# Designing a minibinder for a halobacterial PLD phosphodiesterase domain

The target is a PLD phosphodiesterase domain-containing protein from Halobacteria.

Target sequence: MSWLMPALTREIKQAENSITLLVPFFEADGFSHLEDVLLAALERGVEVTFVSRYLMDSDSYNRTVLKSFAERAEDRDVEPALLRFVDYTQWDADVPQQQRRQSGATPAFTLHSKVIVFDNSKAYVGSANVTDYGFEHYLETGILLEGPPVDSFRDLVWFLFESDAASSVSLLD

Starting binder: NNPNRVVKLTLDIDYDRENGILTIIITVKEKDIDVLEMMMGVFLGLLLEDAILLKNEITKDGDEVTGTLIFKKK

Folding the sequences together gives this model.
Amino acid sequence: MSWLMPALTREIKQAENSITLLVPFFEADGFSHLEDVLLAALERGVEVTFVSRYLMDSDSYNRTVLKSFAERAEDRDVEPALLRFVDYTQWDADVPQQQRRQSGATPAFTLHSKVIVFDNSKAYVGSANVTDYGFEHYLETGILLEGPPVDSFRDLVWFLFESDAASSVSLLD
Amino acid sequence: NNPNRVVKLTLDIDYDRENGILTIIITVKEKDIDVLEMMMGVFLGLLLEDAILLKNEITKDGDEVTGTLIFKKK
């Protein structure tokens, strides 16, 4: 039986200030379980930041999922400054910048790690892929951290934000 | 898959901005090595395509095990 979705939902509902989601690979079925509660957090004034890959790639599923979420937030008149998207993709230096932004390339890997930080006071760390099949048919793994270890995630975020692709991404333009 | 399990761990993530080096050190009791391995796997999944892996080790000292990951920016 999966404990993950109720636990994540509870933590999102309890967040008062910020939620940062480091999810390198989204699946629509998995993320759909959290969309409504994340929208409600935005409506409460909680800042929500998504840090992911391939958000500048028009063929990327990550971009498709997050663009849809951004459109839903816009439809609810959420303050635009509350919702942020950061792309941390490293591209091969030999690929022209124009081609990089239009490429359909998707990295091949099977492990979908995620870290979600709530109010800089709790963090979920897990390896379960966010899919309906993964959530409902396989063993889920993950832990929820509190206290001093959560402070360490600031250095991870800082490391990620200083890549060439760590600038904010506009998904509504 | 252990929702009420409480694990004592230490986690230290240090980003040396000048040299572009990220160091991740995790220590748990030996009985909790499955949690250590899961966490190391999460960080590998977050970082491996976007950084150069310099170290991936698990060491044991008494009843504690320590995982060390070191990454360098590309």

All structures and binding effects described here come from computational prediction, not from experiments.

1. What does M39L/L47F/D50F do to the binder's helix? The starting design, our first parent sequence, has no reliable placement on the target, so the original residues have no known contacts. The variant ranks about the same and is not kept. Even with two new aromatic rings, its placement stays uncertain.

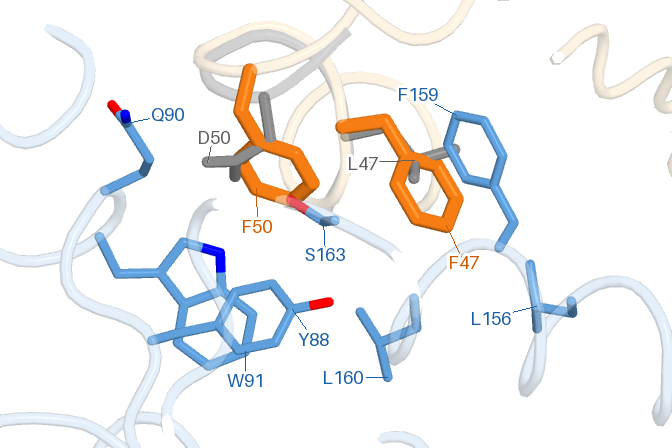
D50F and L47F near target Y88, Q90 and F159, with the old binder overlaid on the new pose, old side chains in gray, new ones in orange and target residues in blue. Dashes in these pictures mark polar contacts in a single prediction; only those that persist from model to model count as bonds in the text.

2. What happens when L46A shortens a helix side chain with no established partners? The variant scores below the parent sequence. Alanine offers less hydrophobic surface, but neither design docks reliably, so contacts cannot explain the difference.

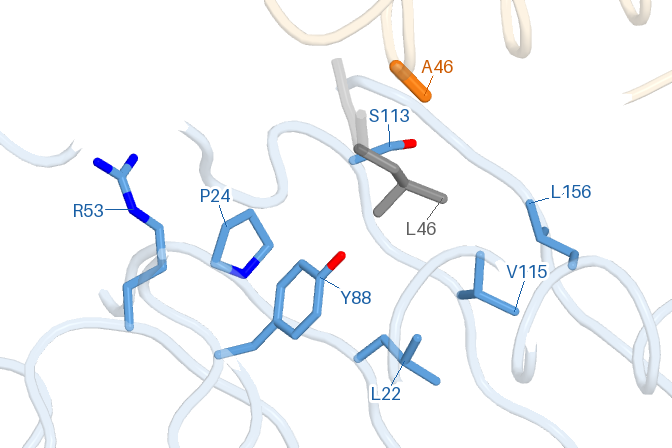
L46A with target L22, P24 and V115.

3. How does V42Y fare, putting a large ring on the same unplaced helix? Predicted binding is weaker. The variant also lacks a dependable pose, so crowding by tyrosine is only a guess.

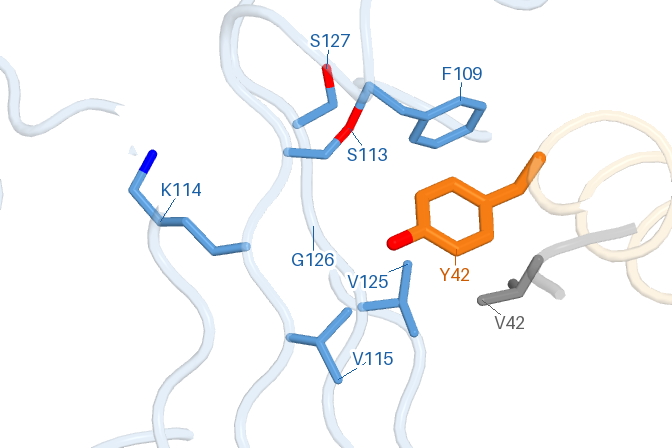
V42Y with target S113, V125, G126 and S127.

4. What about L9Q/G20W/M38H, at still unplaced positions in a loop, a strand and the helix? The ranking is essentially unchanged, and the parent sequence stays. Contacts do appear: H38 hydrogen-bonds to the backbone of target T141 and rests against T141 and I143, while Q9 grazes target L144 to E146 and W20 brushes target F159. These bring no clear predicted benefit.

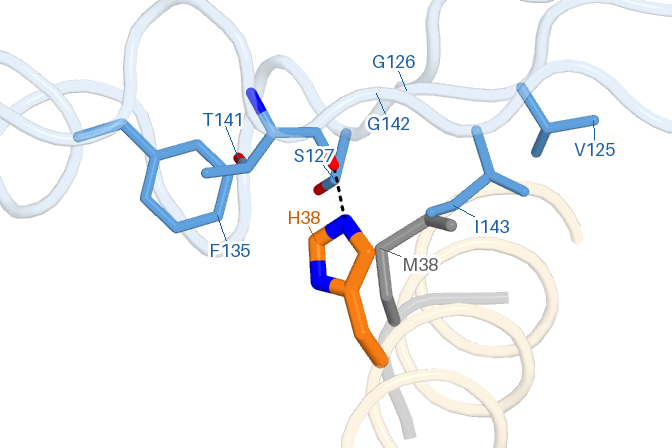
M38H with target T141, G142 and I143.

5. Does L48D, which adds a charge to the helix in place of a leucine with no assigned contacts, make a difference? It scores level with the parent sequence and is set aside. D48 forms a salt bridge with target R53, apparently too little by itself to lift the design.

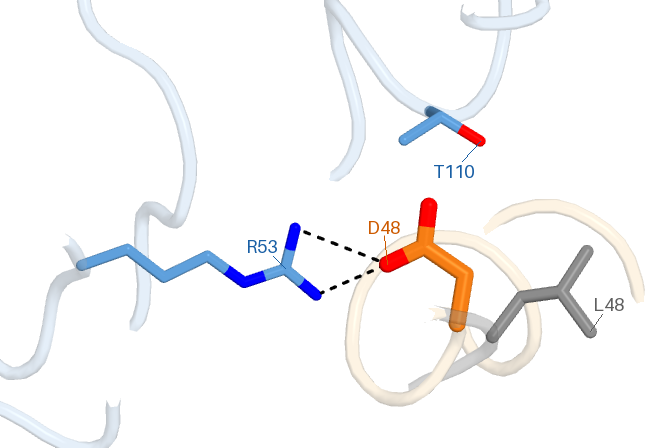
L48D with target R53 and T110.

6. How does the helix take M38K/G45I/L47W, where no original residue has a settled partner? The result is a predicted loss. The variant adds charge and bulk, but it has no trustworthy pose to show which substitution matters.

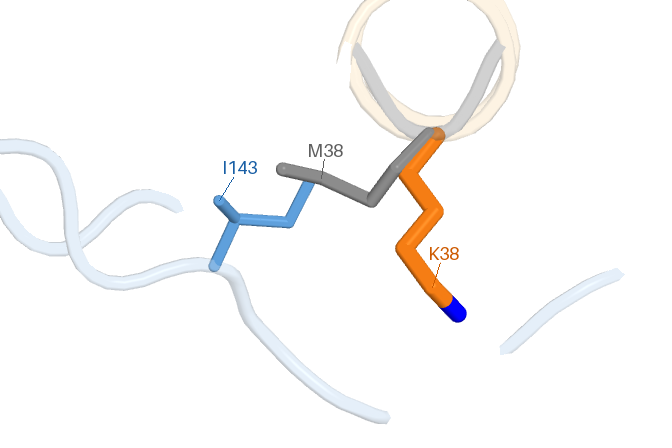
M38K with target I143, the old binder overlaid on the new pose.

7. And M39D/G45Y/E49M, again at helix positions with unknown contacts? This variant ranks worse. Its docking remains uncertain, leaving the decline without a structural explanation.

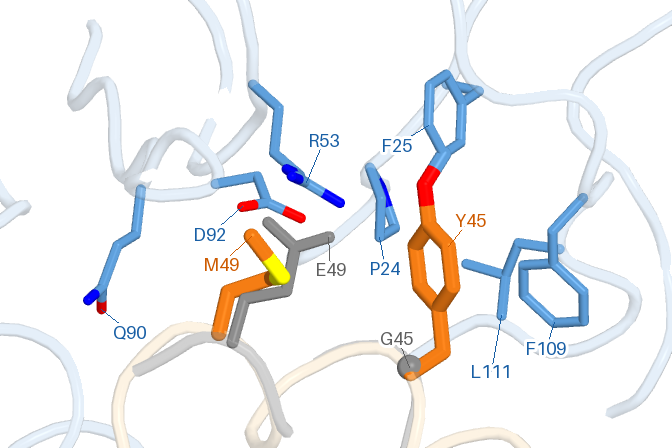
E49M and G45Y near target P24, R53 and F109, the old binder overlaid on the new pose.

8. What does G45E do alone, giving that unplaced glycine an acidic side chain? Predicted affinity holds steady, and no reliable pose emerges. The starting design remains the parent sequence.

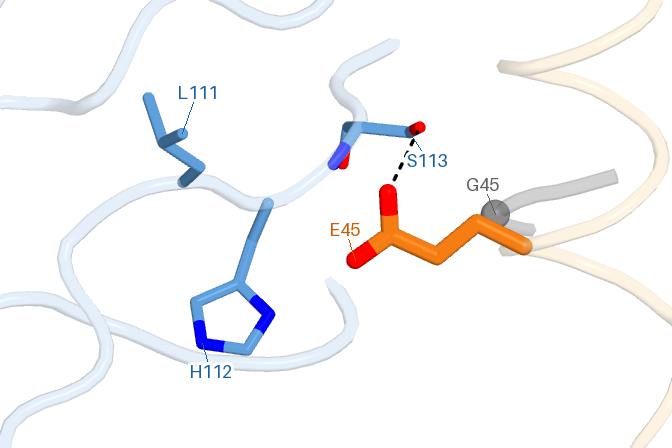
G45E with target L111, H112 and S113.

9. What comes of N1S/L11V, at the binder's N-terminus and first strand, where neither residue has defined contacts? The predicted gain is large, and this variant becomes the parent sequence. The binder now has a defined pose, yet S1 only skims target W3, and V11 lightly meets target L145, P149, S152 and F153. Such faint contacts hardly explain the gain. A shorter, β-branched valine may help the strand settle, but the two substitutions are not tested separately.

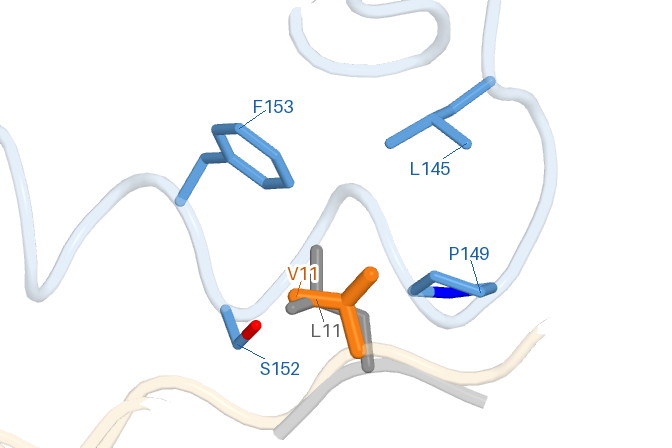
L11V with target L145, P149, S152 and F153.

10. What is the effect of V42H/L48V/F71L? In the binder's helix, V42 sits against target S113 and V125 to S127, with a backbone hydrogen bond to S113, while L48 has no consistent partner. F71, in the last strand, grazes target F159. The variant scores far below the parent sequence and loses its defined pose. Histidine may be too large for the space at 42, which would fit V42Y, though the other substitutions could contribute.

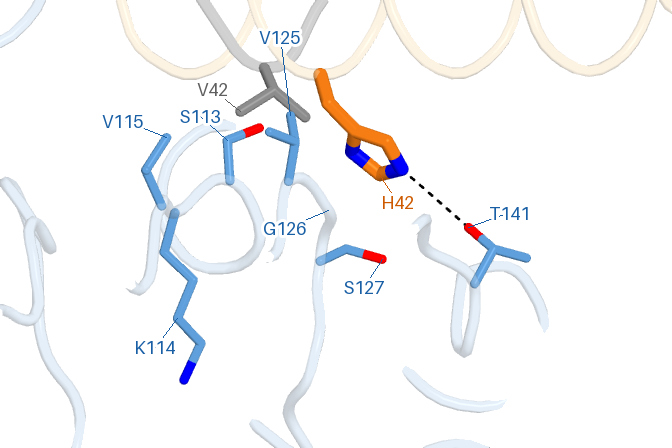
V42H with target S113, V125, G126 and S127.

11. How does E49K/K72R play out? Binder E49 forms a salt bridge with target R53 and a hydrogen bond with Y54, while K72 only brushes target F159. Predicted affinity decreases. K49 lies against target F109 instead, R72 has no lasting contact, and binder L46 and D50 lose contacts with target Y88. Reversing the charge beside R53 is the likeliest cause, though it is not isolated.

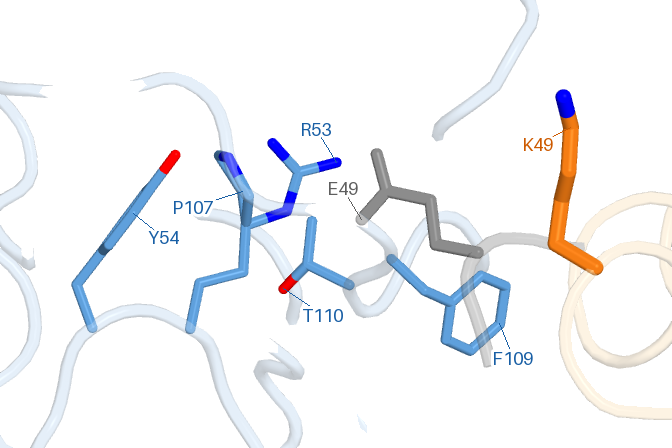
E49K with target R53, Y54 and F109.

12. What follows from L46A/L47A? Binder L46 now nestles against target L22, P24, S113 and V115, and L47 against target L156, F159 and L160. Predicted binding is much weaker, and the binder no longer docks reliably. These leucines probably anchor the helix in a largely hydrophobic patch that alanines cannot fill, consistent with the earlier loss from L46A alone.

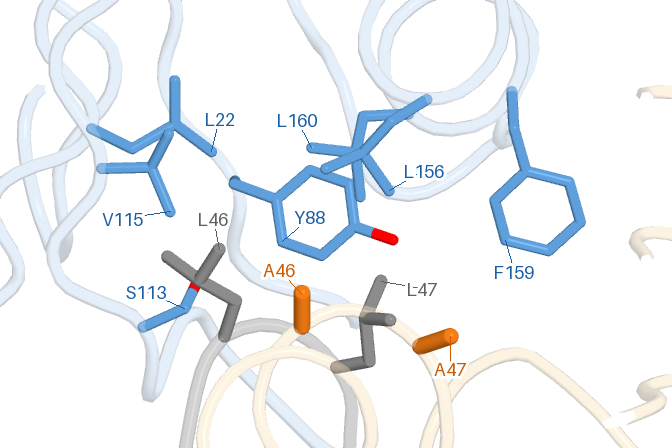
L46A and L47A with target L22, V115, L156, F159 and L160.

13. Where does V42A/D50N/K74R lead? Binder V42 lies against target S113 and V125 to S127. D50 makes a salt bridge with target R53 and touches Y88 and Q90, while the terminal K74 has no regular partner. The variant ranks better and is the new parent sequence. A42 meets the same surface more lightly, N50 hydrogen-bonds to target R53 and the Y88 backbone, and R74 just reaches target Q90. Alanine may ease a tight fit, and asparagine's amide can donate hydrogen bonds to a backbone, but no substitution can be credited alone.

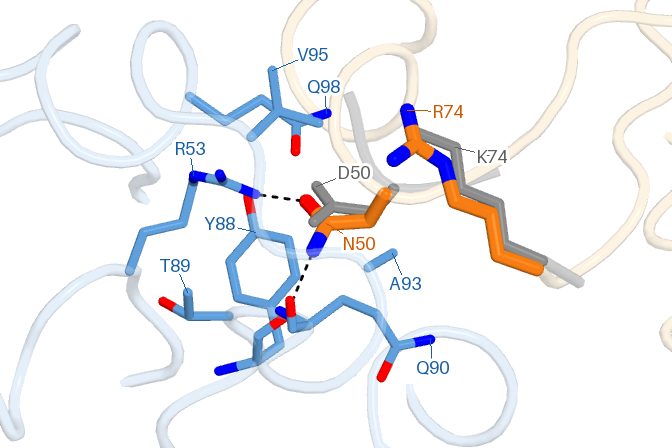
D50N and K74R with target R53, Y88 and Q90.

14. What does K73Q change in the binder's tail? K73 hydrogen-bonds to the backbone of target F159 and rests against F159 and E162. Predicted affinity increases, so the substitution is carried forward. Q73 keeps that bond and adds one to target S163, suggesting that a neutral amide suits this spot. The helix adjusts too: the backbone of G45 and L46 bonds to target R53 and L47 reaches target Y88, while N50 gives up its bond to R53.

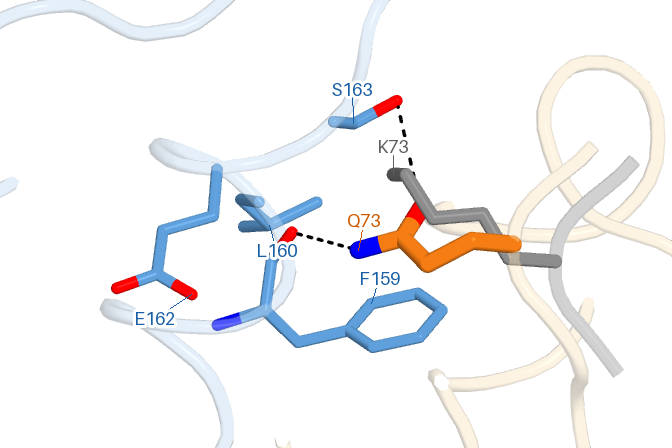
K73Q with target F159, E162 and S163.

15. How does L9R fare in the binder's opening loop, where leucine leans on target L145? It ranks far worse. R9 still touches L145 and makes backbone hydrogen bonds with target L144 and E146, but the pose shifts. Binder K8 gains a salt bridge with target E146, while binder I13 loses target S152 and M38 loses target V125. The new contacts seem to come at the expense of a better overall fit.

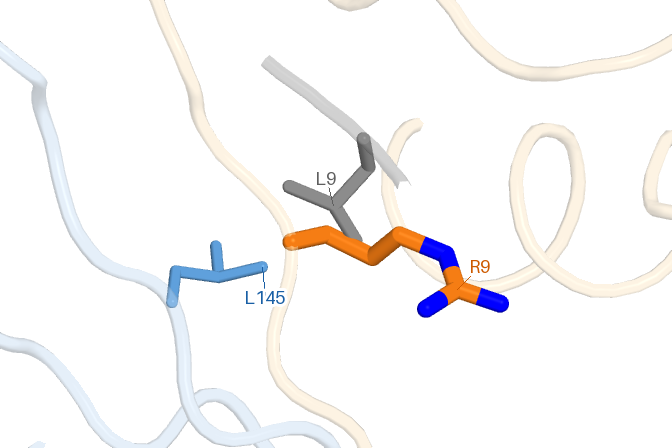
L9R with target L145, the old binder overlaid on the new pose.

16. What does an added hydroxyl do in F71Y, where the binder's phenylalanine makes only glancing contact with target F159? The predicted loss is large. Y71 touches F159 just as lightly, so its own contacts do not explain this. The pose moves, parting binder L22 from target L156 and binder M38 from target V125 and G126. Perhaps the hydroxyl disturbs the binder's internal packing.

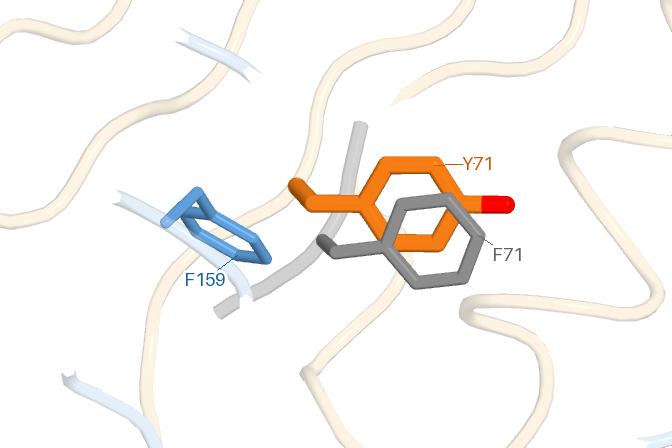
F71Y with target F159.

17. What happens with V11Q/A51Y? Binder V11 skims target L145, P149, S152 and F153, and A51, just past the helix, sits against target F159. The variant scores far below the parent sequence and has no dependable pose. A longer polar residue at 11 or a bulky ring at 51 could each spoil the fit, and their effects cannot be separated.

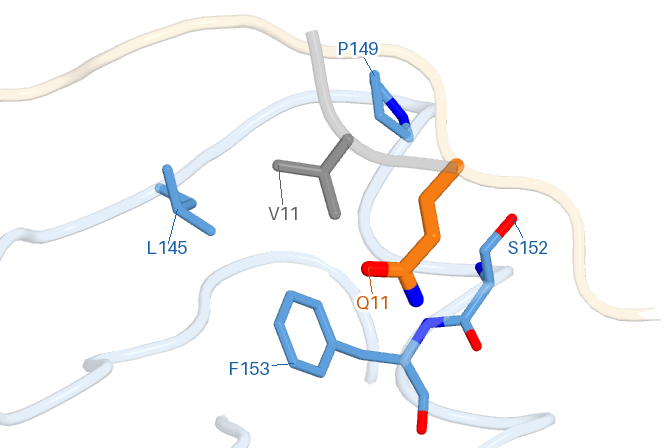
V11Q with target L145, P149, S152 and F153.

The best design is variant 14, carrying N1S/L11V/V42A/D50N/K73Q/K74R. It ranks far better than the start and has a confidently predicted interface.

Final binder: SNPNRVVKLTVDIDYDRENGILTIIITVKEKDIDVLEMMMGAFLGLLLENAILLKNEITKDGDEVTGTLIFKQR

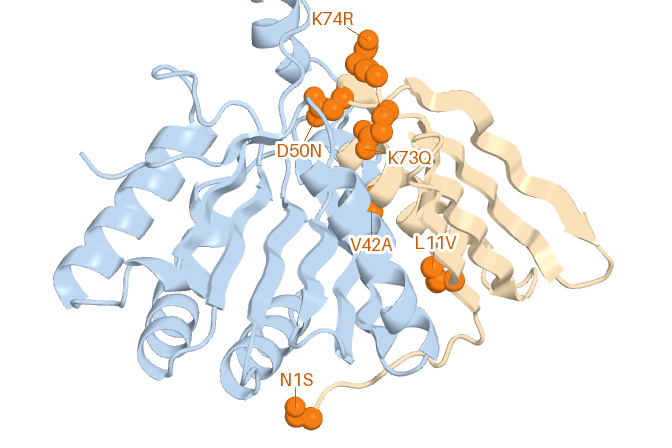
The final complex, with the target in pale blue, the binder in pale orange and side chains that differ from the start as orange spheres.

For this target, the predictions favor a helix with a hydrophobic face. Binder F43, L46 and L47 cover target L22, P24, V115, F153, L156, F159 and L160, while M38 and M39 meet target V125 and I143. Alongside, binder L9 rests on target L145, and I13 and Y15 run along the target helix from S152 to E162. Several of these residues were never varied, so their roles rest on the modelled structure alone.

Around that core, the predictions favor polar partners: acidic E49 for target R53, the amide N50 for the backbone of target Y88 and Q90, and the amide Q73 for target S163 and the F159 backbone. Binder R17 and R74 form salt bridges with target E162 and D92. Small side chains appear to suit binder positions 11, 42 and 51, though the evidence comes mostly from combined substitutions.

The predictions argue against trimming the leucines at 46 and 47, placing a ring at 42 and, less certainly, putting a positive charge at 49. They also disfavor arginine at 9 and tyrosine at 71, each of which shifts the binder's pose.